# Minibinder substitutions against an Alistipes lipocalin family protein

The target is a lipocalin family protein from Alistipes sp.

Target sequence: MKKIIAMLCCAAALTWAGCSDDDDTDKVDMSLLTGKWEVTKQYDGELDRWYENFGEASGFVQTIELRTDGTGTEKTIEIYQEQVYTYEYDFTYTVHGKTITMTYEEDEEYPSTGYIEKLTSDELVVASSYEGEDGRTYTDKEYFKRIG

Starting binder: MAKLSLRDSIRQLLWKAASYFEEIDKRENGYRSVSLGNHASLELLKDGDEYTVRIRYNPEKLDSEEVEDRLMVVGDMLSEIYNRPFTVELEEL

Predicted complex (target, then binder):
Amino acid sequence: MKKIIAMLCCAAALTWAGCSDDDDTDKVDMSLLTGKWEVTKQYDGELDRWYENFGEASGFVQTIELRTDGTGTEKTIEIYQEQVYTYEYDFTYTVHGKTITMTYEEDEEYPSTGYIEKLTSDELVVASSYEGEDGRTYTDKEYFKRIG
Amino acid sequence: MAKLSLRDSIRQLLWKAASYFEEIDKRENGYRSVSLGNHASLELLKDGDEYTVRIRYNPEKLDSEEVEDRLMVVGDMLSEIYNRPFTVELEEL
């Protein structure tokens, strides 16, 4: 199963939820969030590096579908050595404020949590914070374009 | 009994392995551990001339054959990149 890189559930993730600059407008527009999204790039905060080799031309496509009933599906297509690998995983998700929590069917004890940093009709950016082995807080990001 | 797939694709595993190993390869000896989700970690080790790529994982959650297949590919590609064999290791939690 291909999953979003694991996010450490640490106190840092909870502290970002307490941002004080506008506490009455922190909810996402669910009509914008639902749909199909394709990953365009990822940022690894600990490395301070981007991975951008996504898309059909690159032979590496990752998508998520977020449905209005709180279910979703993650799909990955990877071409390696002229063979096609396809992975598909179902999940449920909830959104509280700008926090999305995704729970995969086969891993119900370990939900993944992300912060919706940006959401427009065309772009979704999800950030995840964790504590590295050095004790510092790092943030990874996934960028998506809408495809449906 | 269904099991999860390893979280990262071959391309993502290679990118992580090469990126993190680049940092430790600057030294005579080095070690780095990188999370691969809740049920696995990727470990990179340089001990003088000996290079190791290892995955530690929970065999109750992940398919051991799938993990091994992906790691073997990554090990071969790392060996090509560095023009030096990587020892490939699997370790059950």

All structures and outcomes here are predictions rather than measurements, and real binding may differ.

## Round 1: Arg11Tyr and Val73Tyr

With Arg11Tyr and Val73Tyr, predicted affinity decreases relative to the template, the best design so far (here, the starting binder). In the binder's first helix, Arg11 forms a salt bridge with target Glu78. Tyrosine still packs there and against Phe60, but has no charge to pair with the glutamate. Tyr73, in the second helix, adds target Gln81 to valine's contact with Tyr80. The binder shifts, and its Leu4 leaves target Glu106 and Asp107.

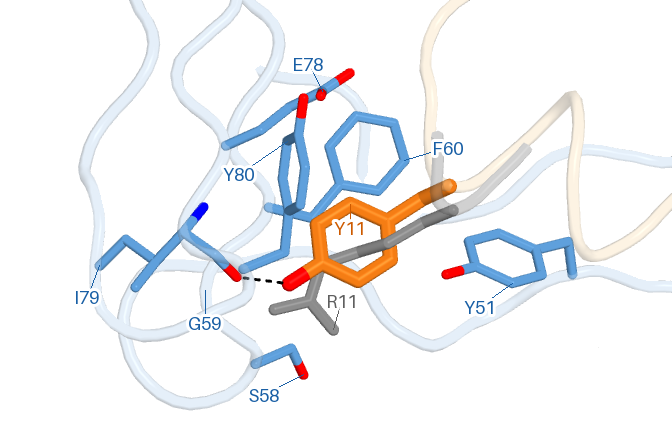
Arg11Tyr near target Phe60, Glu78 and Ile79, with the old side chain gray, the new one orange and target residues blue. Throughout, dashed lines are the polar contacts of just the one model drawn; only those that persist from model to model count as bonds in the text.

## Round 2: Arg7Thr and His39Phe

The variant carrying the loop substitutions Arg7Thr and His39Phe ranks lower. Arg7 makes a backbone hydrogen bond with target Lys3 and packs against Ile5, whereas threonine only grazes Lys2 and Lys3. Phe39 stays against target Asp107 but lacks histidine's ring nitrogens, so the hydrogen bond goes, as does the contact with Tyr110. Either loss could matter.

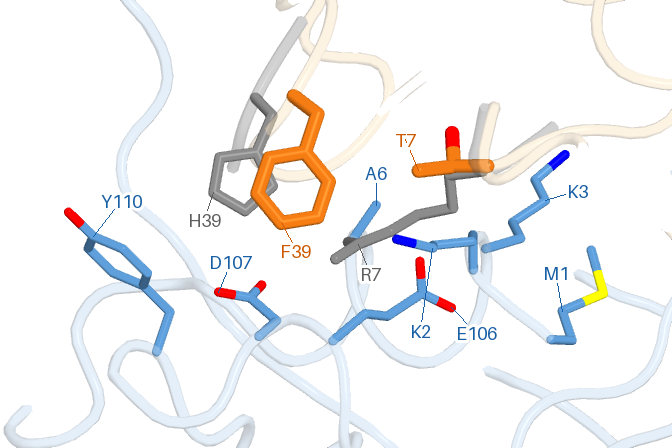
Arg7Thr and His39Phe with target Lys2, Lys3, Asp107 and Tyr110.

## Round 3: Ser5Leu, Leu6Ile and Met77Trp

Ser5Leu, Leu6Ile and Met77Trp weaken the modelled interaction. Ser5, in the binder's opening loop, hydrogen-bonds to target Tyr89, while leucine merely packs there. Position 6 stays peripheral, and Trp77 in the second helix rests on target Tyr80 as methionine does. The pose also moves, breaking the bonds from binder Arg11 and Tyr20 to target Glu78 and Asp44.

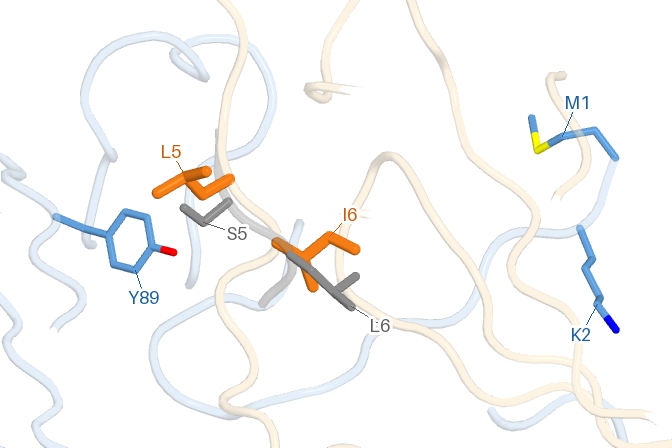
Ser5Leu and Leu6Ile beside target Met1, Lys2 and Tyr89.

## Round 4: Arg7Asp and Arg11Ile

Predicted affinity decreases sharply with Arg7Asp and Arg11Ile. The model cannot place this binder reliably, so its new contacts are unknown. Two positive charges are removed and a negative one added, which may suit this acidic target poorly.

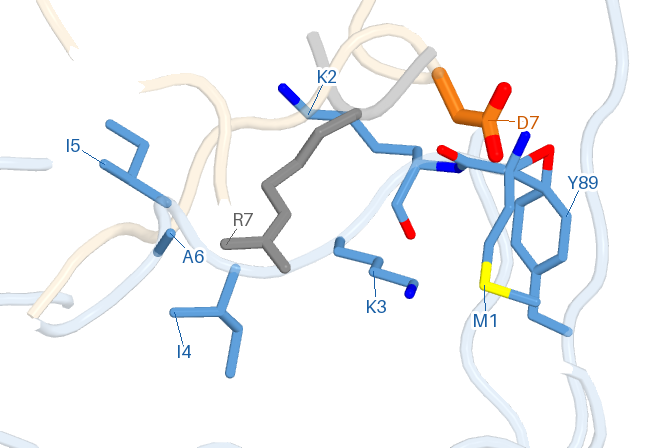
Arg7Asp laid onto the template's pose, near target Lys3 and Ile5.

## Round 5: Leu4Ile, Lys16Glu and Glu22Arg

Together, Leu4Ile, Lys16Glu and Glu22Arg rank far lower and give no dependable complex. In the template, Leu4 lies against target Glu106 and Asp107, and Lys16 only brushes Ile5. Glu22, in the first helix, pairs with target Arg49, so an arginine there could turn attraction into repulsion.

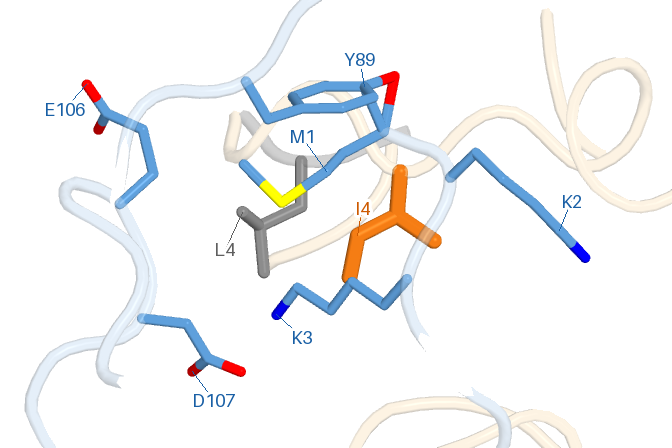
Leu4Ile overlaid on the template's pose, by target Glu106 and Asp107.

## Round 6: Leu6Lys, Ser9Arg and Met77Arg

The modelled interface deteriorates severely with Leu6Lys, Ser9Arg and Met77Arg. The pose is too uncertain to read. Leu6 has little target contact, but Ser9 and Met77 sit against target Phe60 and Tyr80, where long charged side chains may be hard to accommodate.

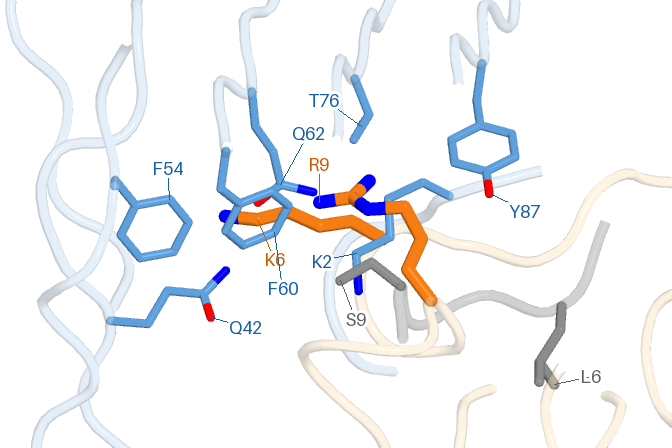
Leu6Lys and Ser9Arg placed on the template's pose, near target Lys2, Phe60 and Tyr87.

## Round 7: Gln12Thr, Glu22Asp and His39Asn

Gln12Thr, Glu22Asp and His39Asn make the modelled interaction much weaker, leaving the binder's placement unresolved. The original residues make polar bonds with target Gln42, Arg49 and Asp107, respectively. Each replacement is polar but smaller, and may fall short of its partner.

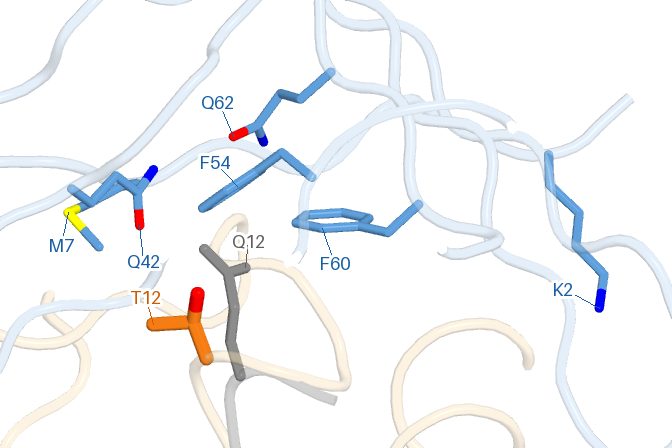
Gln12Thr with target Gln42, Phe60 and Gln62.

## Round 8: Arg7Glu and Met77Ile

Arg7Glu with Met77Ile brings a large decrease in predicted affinity. No trustworthy pose emerges. Glutamate reverses the charge of the binder residue beside target Lys3 and Ile5, while isoleucine replaces the flexible methionine on target Tyr80 with a stiffer, branched side chain. Their effects cannot be separated.

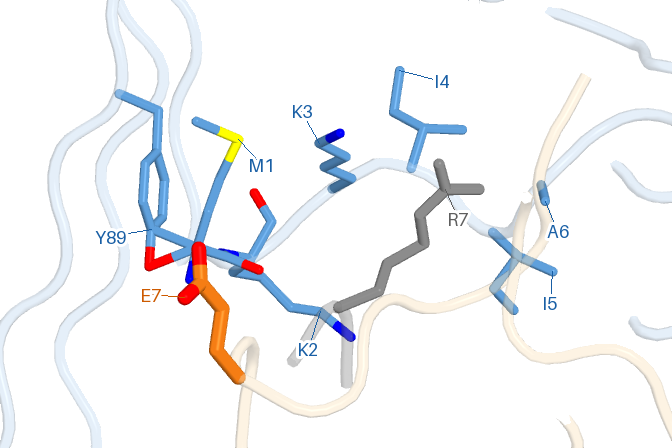
Arg7Glu superimposed on the template's pose, alongside target Lys3 and Ile5.

## Round 9: Leu4Phe, Ser9Thr and Arg32Tyr

A binder with Leu4Phe, Ser9Thr and Arg32Tyr ranks much lower, without a credible docking position. The first two add bulk where the binder's opening loop meets target Glu106, Asp107 and Phe60. The third removes the charge behind a salt bridge from the binder's first strand to target Glu46.

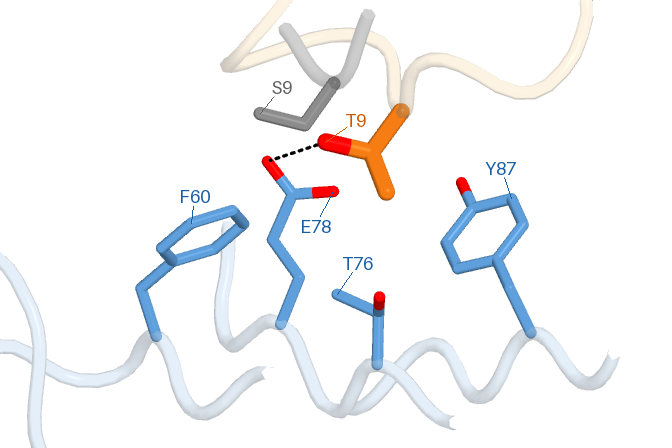
Ser9Thr among target Phe60, Thr76, Glu78 and Tyr87.

## Round 10: Tyr20Met, Asn38His and Met77Leu

Predicted affinity increases with Tyr20Met, Asn38His and Met77Leu. In the first helix, Met20 keeps tyrosine's hydrophobic contact with target Leu47 but gives up the hydrogen bond to Asp44. His38, in a loop, packs against target Tyr110 like asparagine, and Leu77 has no consistent target partner.

The benefit may come from the shifted pose. Binder Lys16 now forms a salt bridge with target Asp44, and binder Ser9 hydrogen-bonds to Glu78, although Arg11 loses its salt bridge there. All three substitutions enter the template.

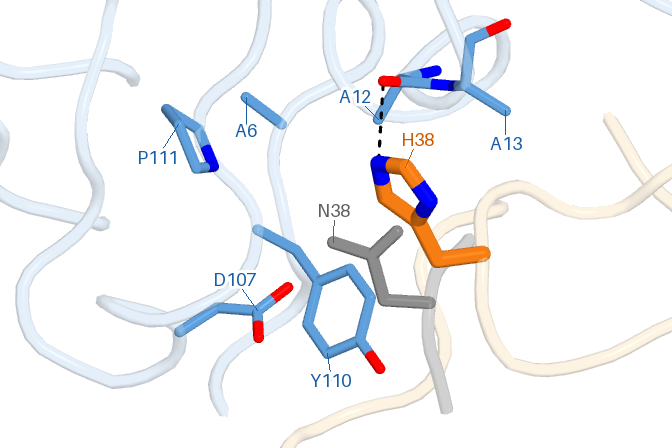
Asn38His near target Asp107, Tyr110 and Pro111.

## Round 11: Leu4Lys and His38Arg

Leu4Lys and His38Arg greatly weaken the modelled interaction. Lys4 abandons leucine's place on target Glu106 and Asp107, and Arg38 moves from target Tyr110 to Tyr130. Binder Arg11 also loses its contact with target Phe60 and its backbone bond to Glu78. Added positive charge evidently does not guarantee a better fit to an acidic target.

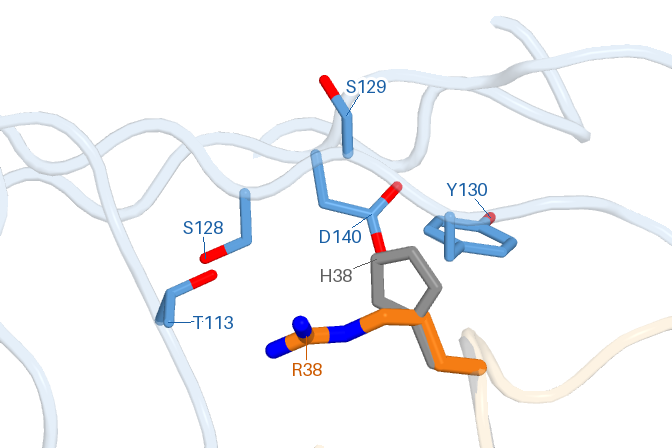
His38Arg near target Ser128, Ser129 and Tyr130, with the old binder laid onto the new pose.

## Round 12: Val34Phe and Leu77Ala

With Val34Phe and Leu77Ala, the modelled interface deteriorates. Val34, in the first strand, lies on target Glu46 and Leu47. Phenylalanine reaches Asp44 as well, and Ala77 touches target Tyr80. However, binder Lys16 loses its salt bridge to Asp44, and binder Arg32 and Ser35 lose hydrogen bonds to Glu46. The larger ring may crowd these polar pairings.

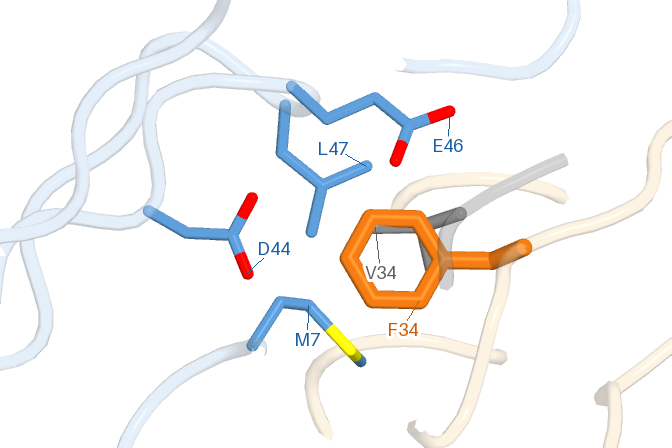
Val34Phe against target Asp44, Glu46 and Leu47.

## Round 13: Leu6Tyr, Val34Asn and Leu77Phe

Predicted affinity is essentially unchanged by Leu6Tyr, Val34Asn and Leu77Phe, so the template stays. Neither new aromatic residue engages the target consistently, and Asn34 keeps target Glu46 but leaves Leu47. New packing from binder Ile10 and Leu14 onto target Tyr85 and Tyr80 may offset contacts lost by binder Leu4 and Ser5.

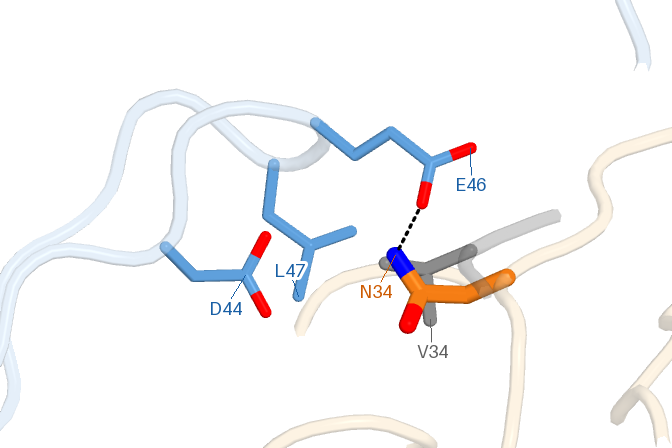
Val34Asn beside target Asp44, Glu46 and Leu47.

## Round 14: Trp15Asn and Val67Ile

The modelled interaction gets stronger with Trp15Asn and Val67Ile. Trp15, in the first helix, spreads across target Asp44, Arg49, Trp50 and Tyr51. The smaller asparagine packs on Tyr51, makes a backbone hydrogen bond with it, and also hydrogen-bonds to Asn53.

Trading bulk for directed bonds may let the helix settle differently: binder Ser9 now packs on target Tyr87, and binder Ile10 on Glu78 and Tyr85. Position 67, in the second helix, has no persistent target contact before or after, though an indirect effect is possible. Both substitutions are carried forward.

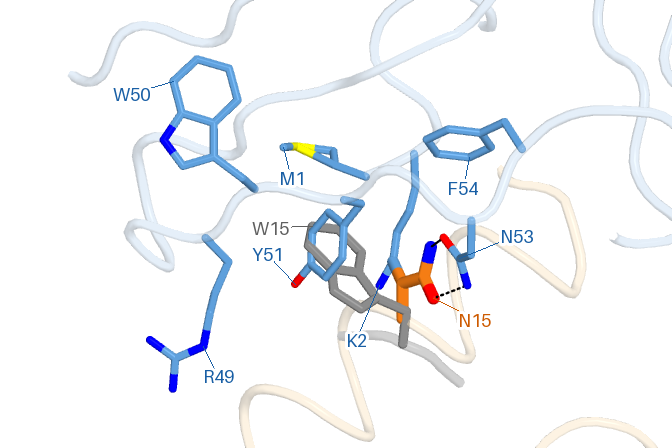
Trp15Asn with target Arg49, Trp50, Tyr51 and Asn53.

## Round 15: Asn15Val, Ser19Arg and Gly37Tyr

The combination of Asn15Val, Ser19Arg and Gly37Tyr ranks far lower. Val15 loses asparagine's bonds to target Tyr51 and Asn53 and meets Leu8 instead. Ser19, a helical turn along, hydrogen-bonds to Tyr51 and packs on target Arg49, whereas arginine hardly reaches the surface, perhaps through bulk or charge repulsion. Loop position 37 remains marginal as the binder moves.

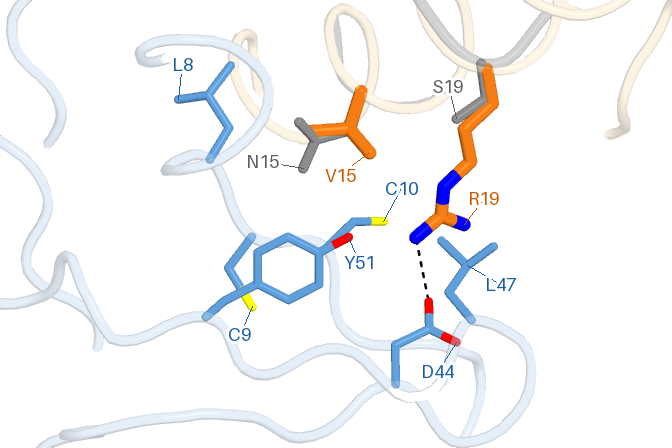
Asn15Val and Ser19Arg near target Leu8, Leu47 and Tyr51, with the old binder laid onto the new pose.

## Round 16: Gln12Leu and Leu77Met

Gln12Leu and Leu77Met leave the ranking about level, and neither is adopted. Position 12 swaps a hydrogen bond with target Gln62 for hydrophobic packing on Phe54, possibly an even exchange. Leu77 by now rests on target Tyr80, and methionine keeps that contact while adding Gln81.

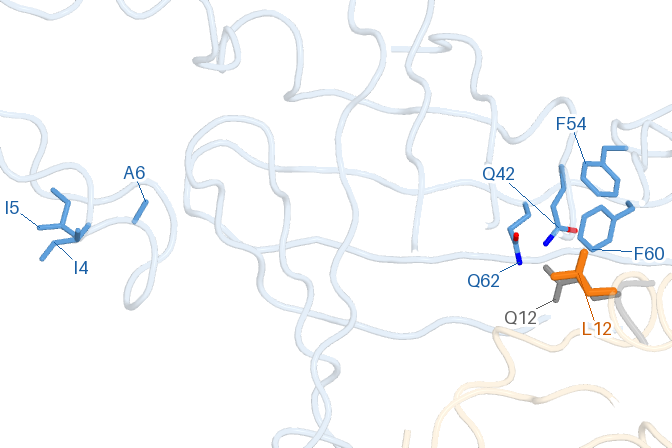
Gln12Leu among target Phe54, Phe60 and Gln62.

## Final design

The best design is the template from round 14, with Trp15Asn, Tyr20Met, Asn38His, Val67Ile and Met77Leu. It ranks far higher than the start, and its interface is predicted with confidence.

Final binder: MAKLSLRDSIRQLLNKAASMFEEIDKRENGYRSVSLGHHASLELLKDGDEYTVRIRYNPEKLDSEEIEDRLMVVGDLLSEIYNRPFTVELEEL

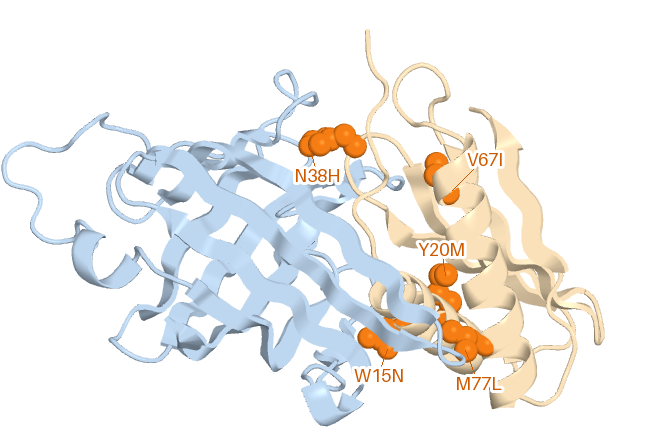
The final complex, with the target pale blue, the binder pale orange and the side chains that differ from the start as orange spheres.

## What the predictions favor

Substitutions were made in groups, so preferences at single positions are inferences.

The binder's first helix carries much of the interface. The predictions favor hydrophobic Ile10 against target Tyr80 and Tyr85, and the long Arg11 packing on target Phe54 and Phe60 while hydrogen-bonding nearby. Small polar residues at binder 15 and 19 suit target Tyr51 and Asn53. Positively charged Lys16 pairs with target Asp44, and hydrophobic Met20 covers Leu47.

Around the helix, the predictions favor binder Leu4 by target Glu106 and Asp107, and histidines at 38 and 39 against target Tyr110, with His39 also bonding to Asp107. Binder Arg32 and Ser35 hold target Glu46, alongside a compact residue at 34. Leucine or methionine at 77 suits target Tyr80, and position 12 appears to accept glutamine or leucine.

The changes to avoid are those seen in lower-ranking variants: replacing binder Leu4, Arg7, Arg11 or His39, enlarging Ser9, Ser19 or Val34 substantially, and losing the hydrogen bonds around target Tyr51. Extra bulk or charge can cost more in displaced polar bonds than it gains in new contacts.